Editing a nanobody against a DUF5018 domain-containing protein from Dysgonomonas

The surface covered by the nanobody was a stretch of beta strands and neighbouring loops, where aromatic and aliphatic side chains lay among polar and charged ones. It belongs to a DUF5018 domain-containing protein from Dysgonomonas, and the sequence used may be just one domain. All structures here were predicted, and every binding outcome was computed from them rather than measured.

Target: MKKLIYTIFILAGCILLNNCSTPDDDIDADLALNQADKITRFRVYKNINEFYDATISHDDTTIVLSLPANMGLDKLQPEVIVSENAKVSPSSGAIQSFITPPVIYKVVAQDGTHIREYKVTVNNNLN

Starting nanobody: QVQLVESGGGLVQAGGSLRLSCAASRSISNIAIMGWYRQAPGKQRELVADISRRGSAIYADSVKGRFTIARDNAKNTAYLQMNSLKPEDTAVYYCNAVRLGGLLELLWGQGTQVTVSS

Predicted structure:
């Protein structure tokens, strides 16, 4: 069961490597898990009609989100979307305070070894 | 718990059209975003389109101009009109929603198969 699951993930990863041949790689199939460790959305909802998306820099691992002045920064629930099968801590929707920057969001890839830490700054300076 | 139910998938010839529907299993409020993701064999799940309550839509580049997302806020139902279908659009299509009921909650459907034949 676990090896079949890993085999499926290996096939998905092969497409990302830009090889068109049938990638029948038998070399260590258990270790060829997805290595991607990115945050692809960091969003705060003000209400069901309004949300604000962060600017995400993968190269220097920073996230900057600007909110309207009338939003407090002490109890926010960011929606966080990450790479396929990666995990993020704090989790998406978790209540977090952003009064004191930076707040660290850690992404661990499916392979358990590729890790990216984002420094998150949230301000409420939008008009 | 609210459940999402997809319908409208199936087999279609290249160049054809399909319309997917997604409805919440119960009448509830607090759905901020409704959308569609797809996963083709051997690929990662990817965003196809999503739409806010105010009608602001985002589309994947691969579907712009061919697909149109709409939602009926009163029924908490989303629709994906898929025109000019290509074999590359073959995938399982998953409905997705963001619910804001005390805590933020991500809702997913079980998926519907779309197969586009040459």

Numbering runs sequentially along each chain and follows no antibody scheme. Each design was built on the running best, initially the starting nanobody, and compared with it.

1. The edits were D50→G, V98→T and L106→Y. Binder D50, in CDR2, had formed a salt bridge with target R41, while in CDR3, V98 rested against target Y45 and L106 grazed target S92. The design was predicted to bind far more weakly, and no reliable placement on the target emerged. Glycine cannot make a salt bridge and threonine brings a hydroxyl to a nonpolar contact, so either could have hurt, although their effects could not be separated from the tyrosine's.

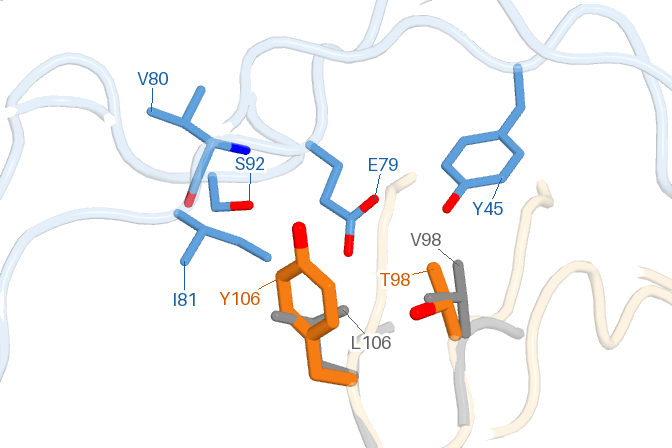
L106→Y and V98→T laid onto the earlier pose near target Y45, E79, I81 and S92, with old side chains gray, new ones orange and target residues blue. Each close-up shows one of several predicted models, with close polar atoms joined by dashes; the text goes by what most predictions agree on, which may be fewer bonds.

2. This design combined I33→L, R53→L and L104→Q. Binder I33, in CDR1, had lain against target Y45 and F51, and L104, in CDR3, also met Y45. In CDR2, R53 touched target I48 and hydrogen bonded to N49. The combination scored far below the running best, leaving its binding mode uncertain. Possible costs included the lost hydrogen bond and a polar amide replacing leucine beside the aromatic ring.

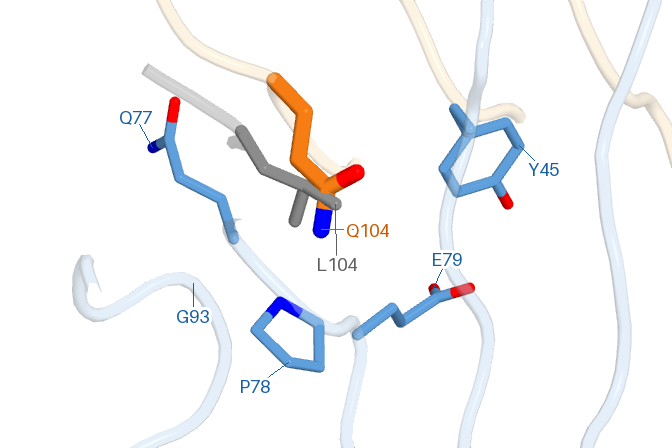
L104→Q with target Y45, Q77, E79 and G93.

3. D50→Q, R54→L and L100→T went in together. Besides the binder's D50 bridge to target R41, these involved CDR2's R54, which touched target N49, and CDR3's L100, which nestled against target Y45, N47 and I48. The predicted effect was strongly negative, with no trustworthy complex to inspect. Glutamine lacks the charge that attracts arginine, and threonine offers less nonpolar surface than leucine, though neither edit was isolated.

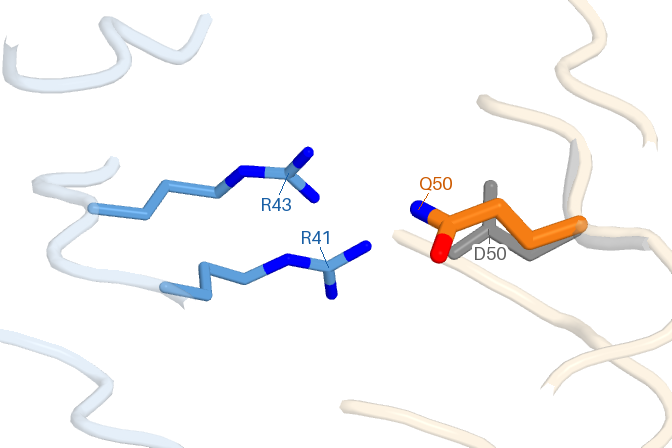
D50→Q laid onto the earlier pose beside target R41 and R43.

4. R53→T was paired with L100→E. Both original binder residues had contacted target I48, with R53 also bonding to N49 and L100 reaching Y45 and N47. The pair came out far behind in the prediction and could not be placed with confidence. A carboxylate against tyrosine and isoleucine would be costly to strip of water, and threonine may have been too short to cover I48.

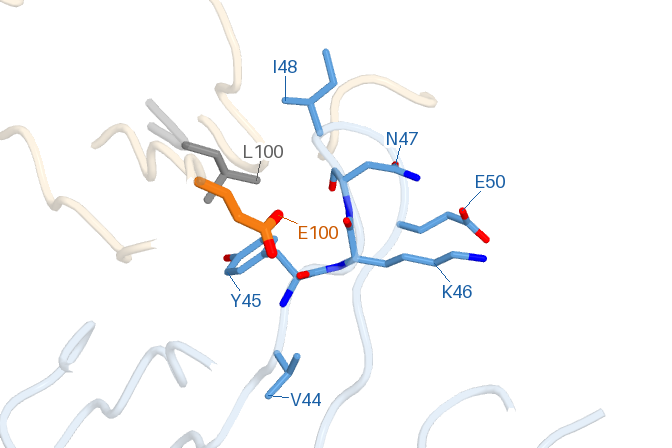
L100→E laid onto the earlier pose near target Y45, N47 and I48.

5. S52→V was made alone, at a CDR2 serine that only brushed target F51. It was predicted to be strongly deleterious, and the model settled on no dependable pose. So faint a contact did not explain the result. The branched valine may have crowded the site, or the serine hydroxyl may have supported the loop's shape.

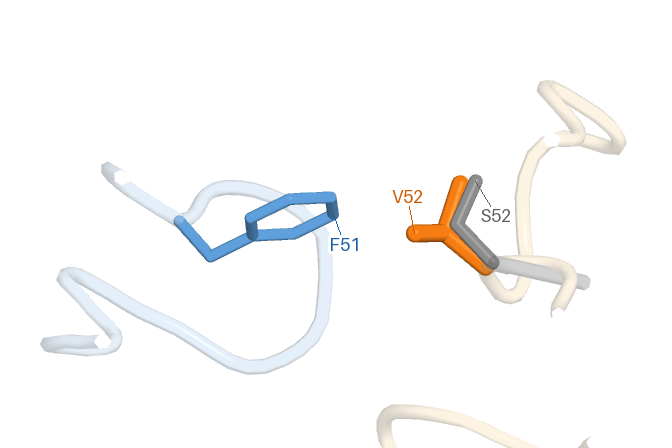
S52→V beside target F51.

6. Here the edits were A32→I, S52→A and L104→F. Binder A32, in CDR1, had sat against target Y45 and I48, S52 lay at the edge of F51, and L104 leaned on Y45. This design scored well below the running best and gave no credible docked structure. Larger side chains at 32 and 104 might have crowded Y45. Alanine at 52 also removed the hydroxyl, as valine had, so that loss remained a suspect.

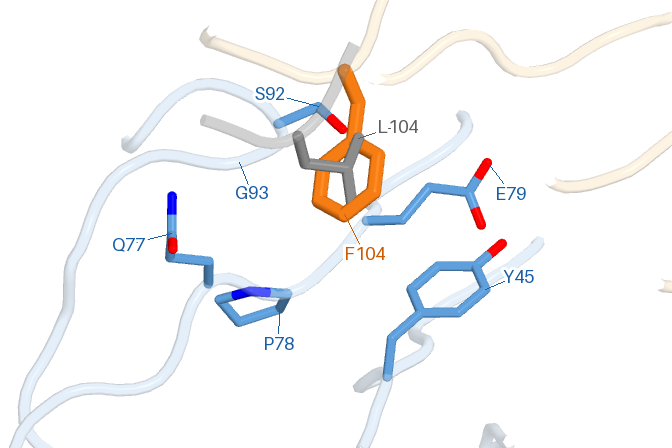
L104→F with target Y45, Q77, E79 and S92.

7. D50→E lengthened the binder's acidic side chain, which had been paired with target R41. The design was predicted to bind more tightly and became the running best. E50 kept the R41 salt bridge and also bridged to target R43. The extra methylene probably let the carboxylate reach both arginines, and since this was the sole edit, the gain could be assigned to it.

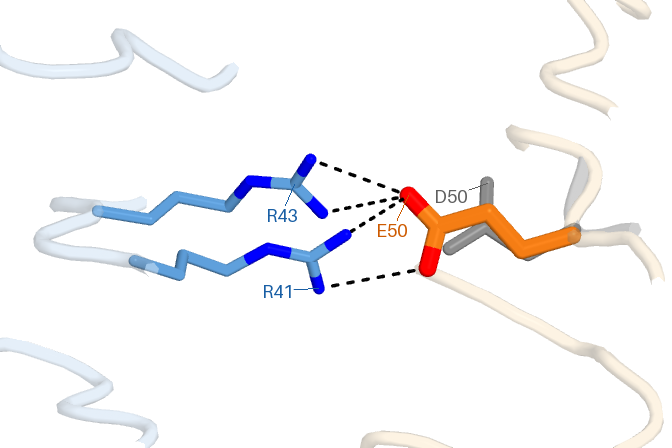
D50→E with target R41 and R43.

8. N30→Q, R53→M and L106→P were combined. In the running best, binder N30 in CDR1 touched target I48, R53 met I48 and bonded to N49, and L106 skimmed target E79. In the prediction, the design fell far behind, with its position on the target unresolved. Methionine could not replace arginine's hydrogen bond, and proline may have distorted the end of CDR3, but no single cause could be established.

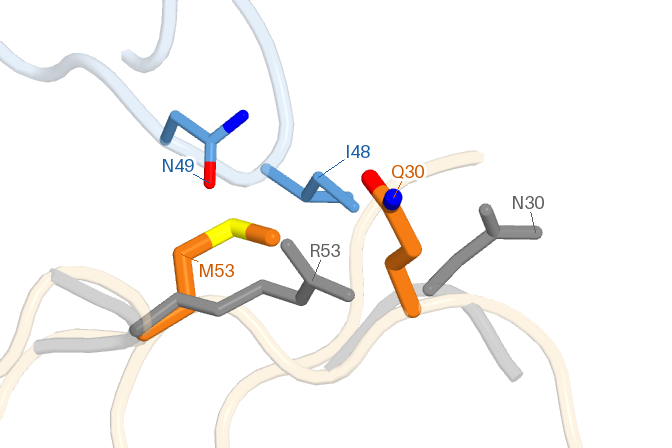
R53→M and N30→Q laid onto the earlier pose near target I48 and N49.

9. The edits were R53→Y, G102→V and L106→E. Binder R53 had engaged target I48 and N49, the backbone of G102 in CDR3 hydrogen bonded to target Q77, and L106 lay just within reach of E79. The predicted effect was positive, and all three edits entered the running best. Y53 kept the I48 contact without the N49 bond, which was therefore dispensable in this setting, and V102 retained the backbone bond to Q77. E106 hydrogen bonded to target S92, although it sat near the like charge of E79. In the binder's framework, Q44 gained contacts with target L33 and S83 and a hydrogen bond to the backbone of E84. A ring against I48, the S92 bond or a slight resettling of the nanobody could each have contributed.

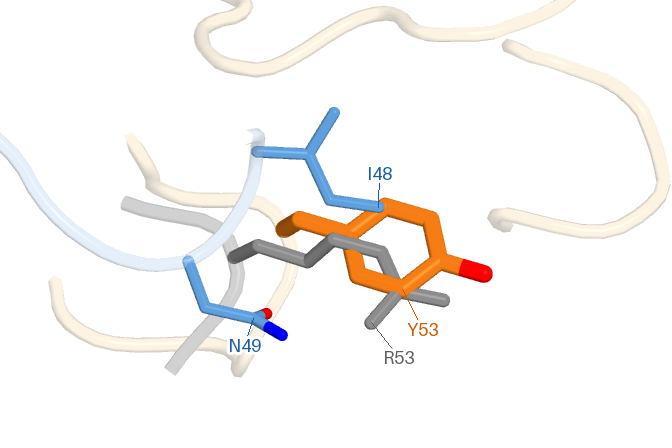
R53→Y with target I48 and N49.

10. Y53→L alone exchanged the binder ring that lay against target I48 for an aliphatic side chain. Binding was predicted to be much weaker, and no convincing arrangement of the complex was found. Hydrophobicity alone was apparently insufficient here. Tyrosine and the original arginine both offer a long reach, a flat group and a polar tip, a combination missing from leucine, threonine and methionine.

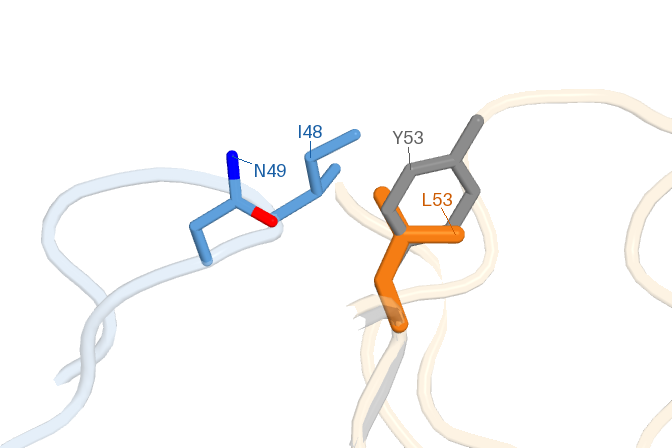
Y53→L laid onto the earlier pose near target I48 and N49.

11. L100→F and L103→H altered two CDR3 leucines, the first in contact with target Y45, N47 and I48, the second with target I95. Together they were predicted to be highly deleterious, and the pose became unreliable. Phenylalanine may have been too bulky for its niche, or histidine too polar for an isoleucine partner.

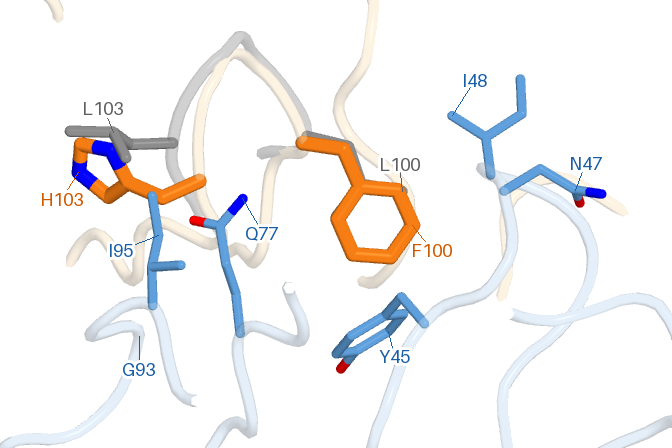
L100→F and L103→H laid onto the earlier pose near target Y45, N47, I48 and I95.

12. This design carried Y53→W, V98→P and L103→I, at binder residues that had touched target I48, Y45 and I95, respectively. It scored far below the running best, without a well-defined binding mode. Proline removes a backbone NH and could have disrupted the base of CDR3. The larger indole or isoleucine's different branching might also have fitted poorly, but neither was tested alone.

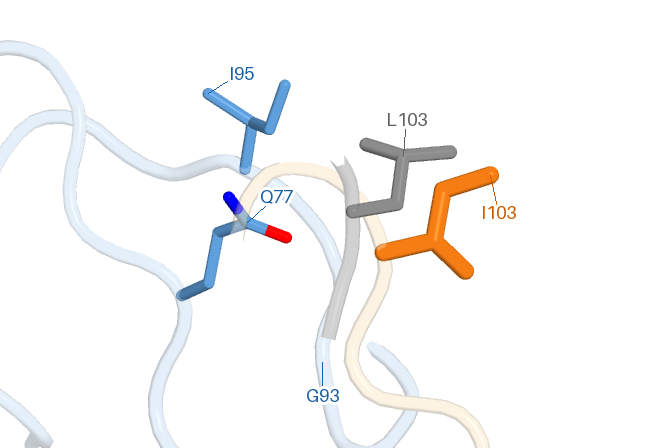
L103→I with target Q77, G93 and I95.

13. I33→M replaced the binder isoleucine that contacted target Y45 and F51. The edit was predicted to be neutral and was not carried forward. M33 touched the same rings, suggesting that a flexible nonpolar chain could do the same job without adding anything.

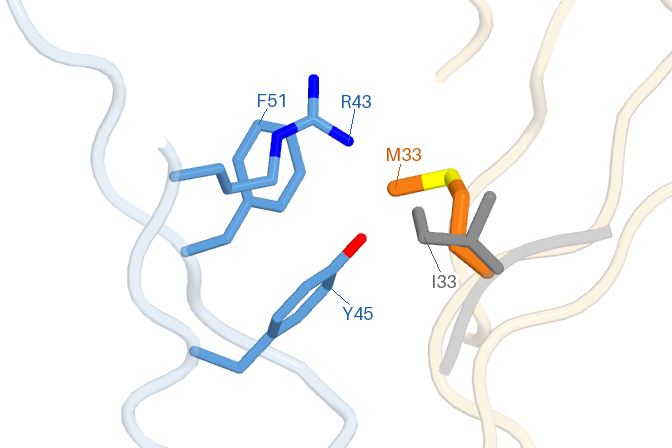
I33→M with target R43, Y45 and F51.

14. E50→R reversed the charge of the binder residue that bridged to target R41 and R43. The design came out far behind in the prediction, with no secure placement. Losing the salt bridges and facing the arginines with another positive charge was the likely cause, consistent with the poor showing of the designs carrying glycine or glutamine here.

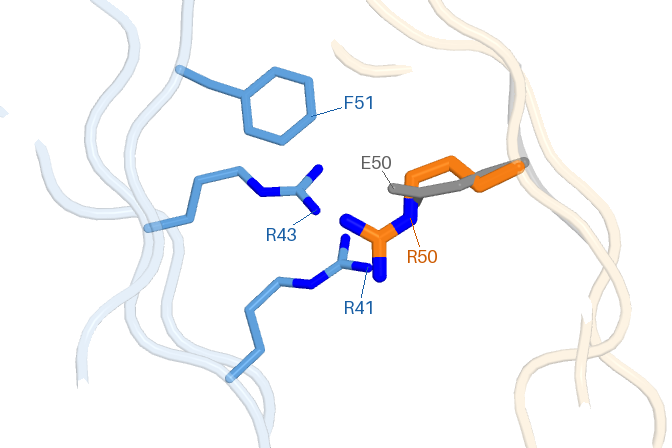
E50→R laid onto the earlier pose near target R41, R43 and F51.

15. I33→V and R54→K shortened two binder side chains. I33 had rested on target Y45 and F51, and R54 by now made only glancing contact with target N49. The design came out ahead in the prediction, and both edits were kept. V33 still met both rings and K54 still just reached N49, so the contacts did not explain the gain or show which edit produced it.

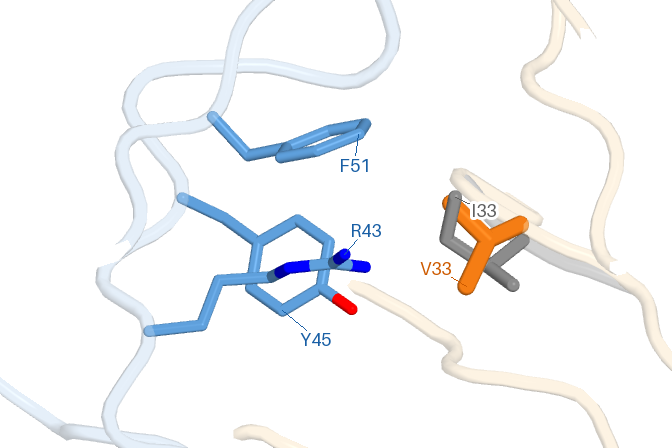
I33→V with target R43, Y45 and F51.

Design 15 was the overall best, with a confidently modelled interface and predicted binding far tighter than the start. It carried I33→V, D50→E, R53→Y, R54→K, G102→V and L106→E.

Final nanobody: QVQLVESGGGLVQAGGSLRLSCAASRSISNIAVMGWYRQAPGKQRELVAEISYKGSAIYADSVKGRFTIARDNAKNTAYLQMNSLKPEDTAVYYCNAVRLGVLLEELWGQGTQVTVSS

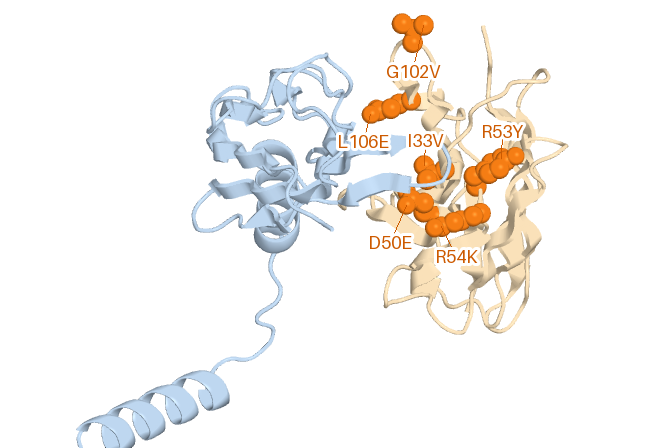
The whole final complex, with the target pale blue, the binder pale orange and side chains that differ from the start as orange spheres.

The predictions favored an acid at binder position 50, with glutamate reaching both target R41 and R43, and tyrosine over leucine at 53, against target I48. Around target Y45 they favored a nonpolar cluster of binder A32, V33, V98, L100 and L104, with V33 also covering target F51 and L103 meeting target I95. Position 33 tolerated valine, isoleucine or methionine. At the margins, the best model had backbone hydrogen bonds from binder V102 and L104 to target Q77, a hydrogen bond from E106 to target S92, and framework Q44 and R45 engaging target E84, the latter through a salt bridge.

The clearest things to avoid, each computed as a single edit, were arginine at 50, valine in place of S52 and leucine at 53. Polar or bulkier replacements around target Y45 and prolines in CDR3 also appeared in poorly scoring designs, but always alongside other edits, so the predictions argued against them less firmly.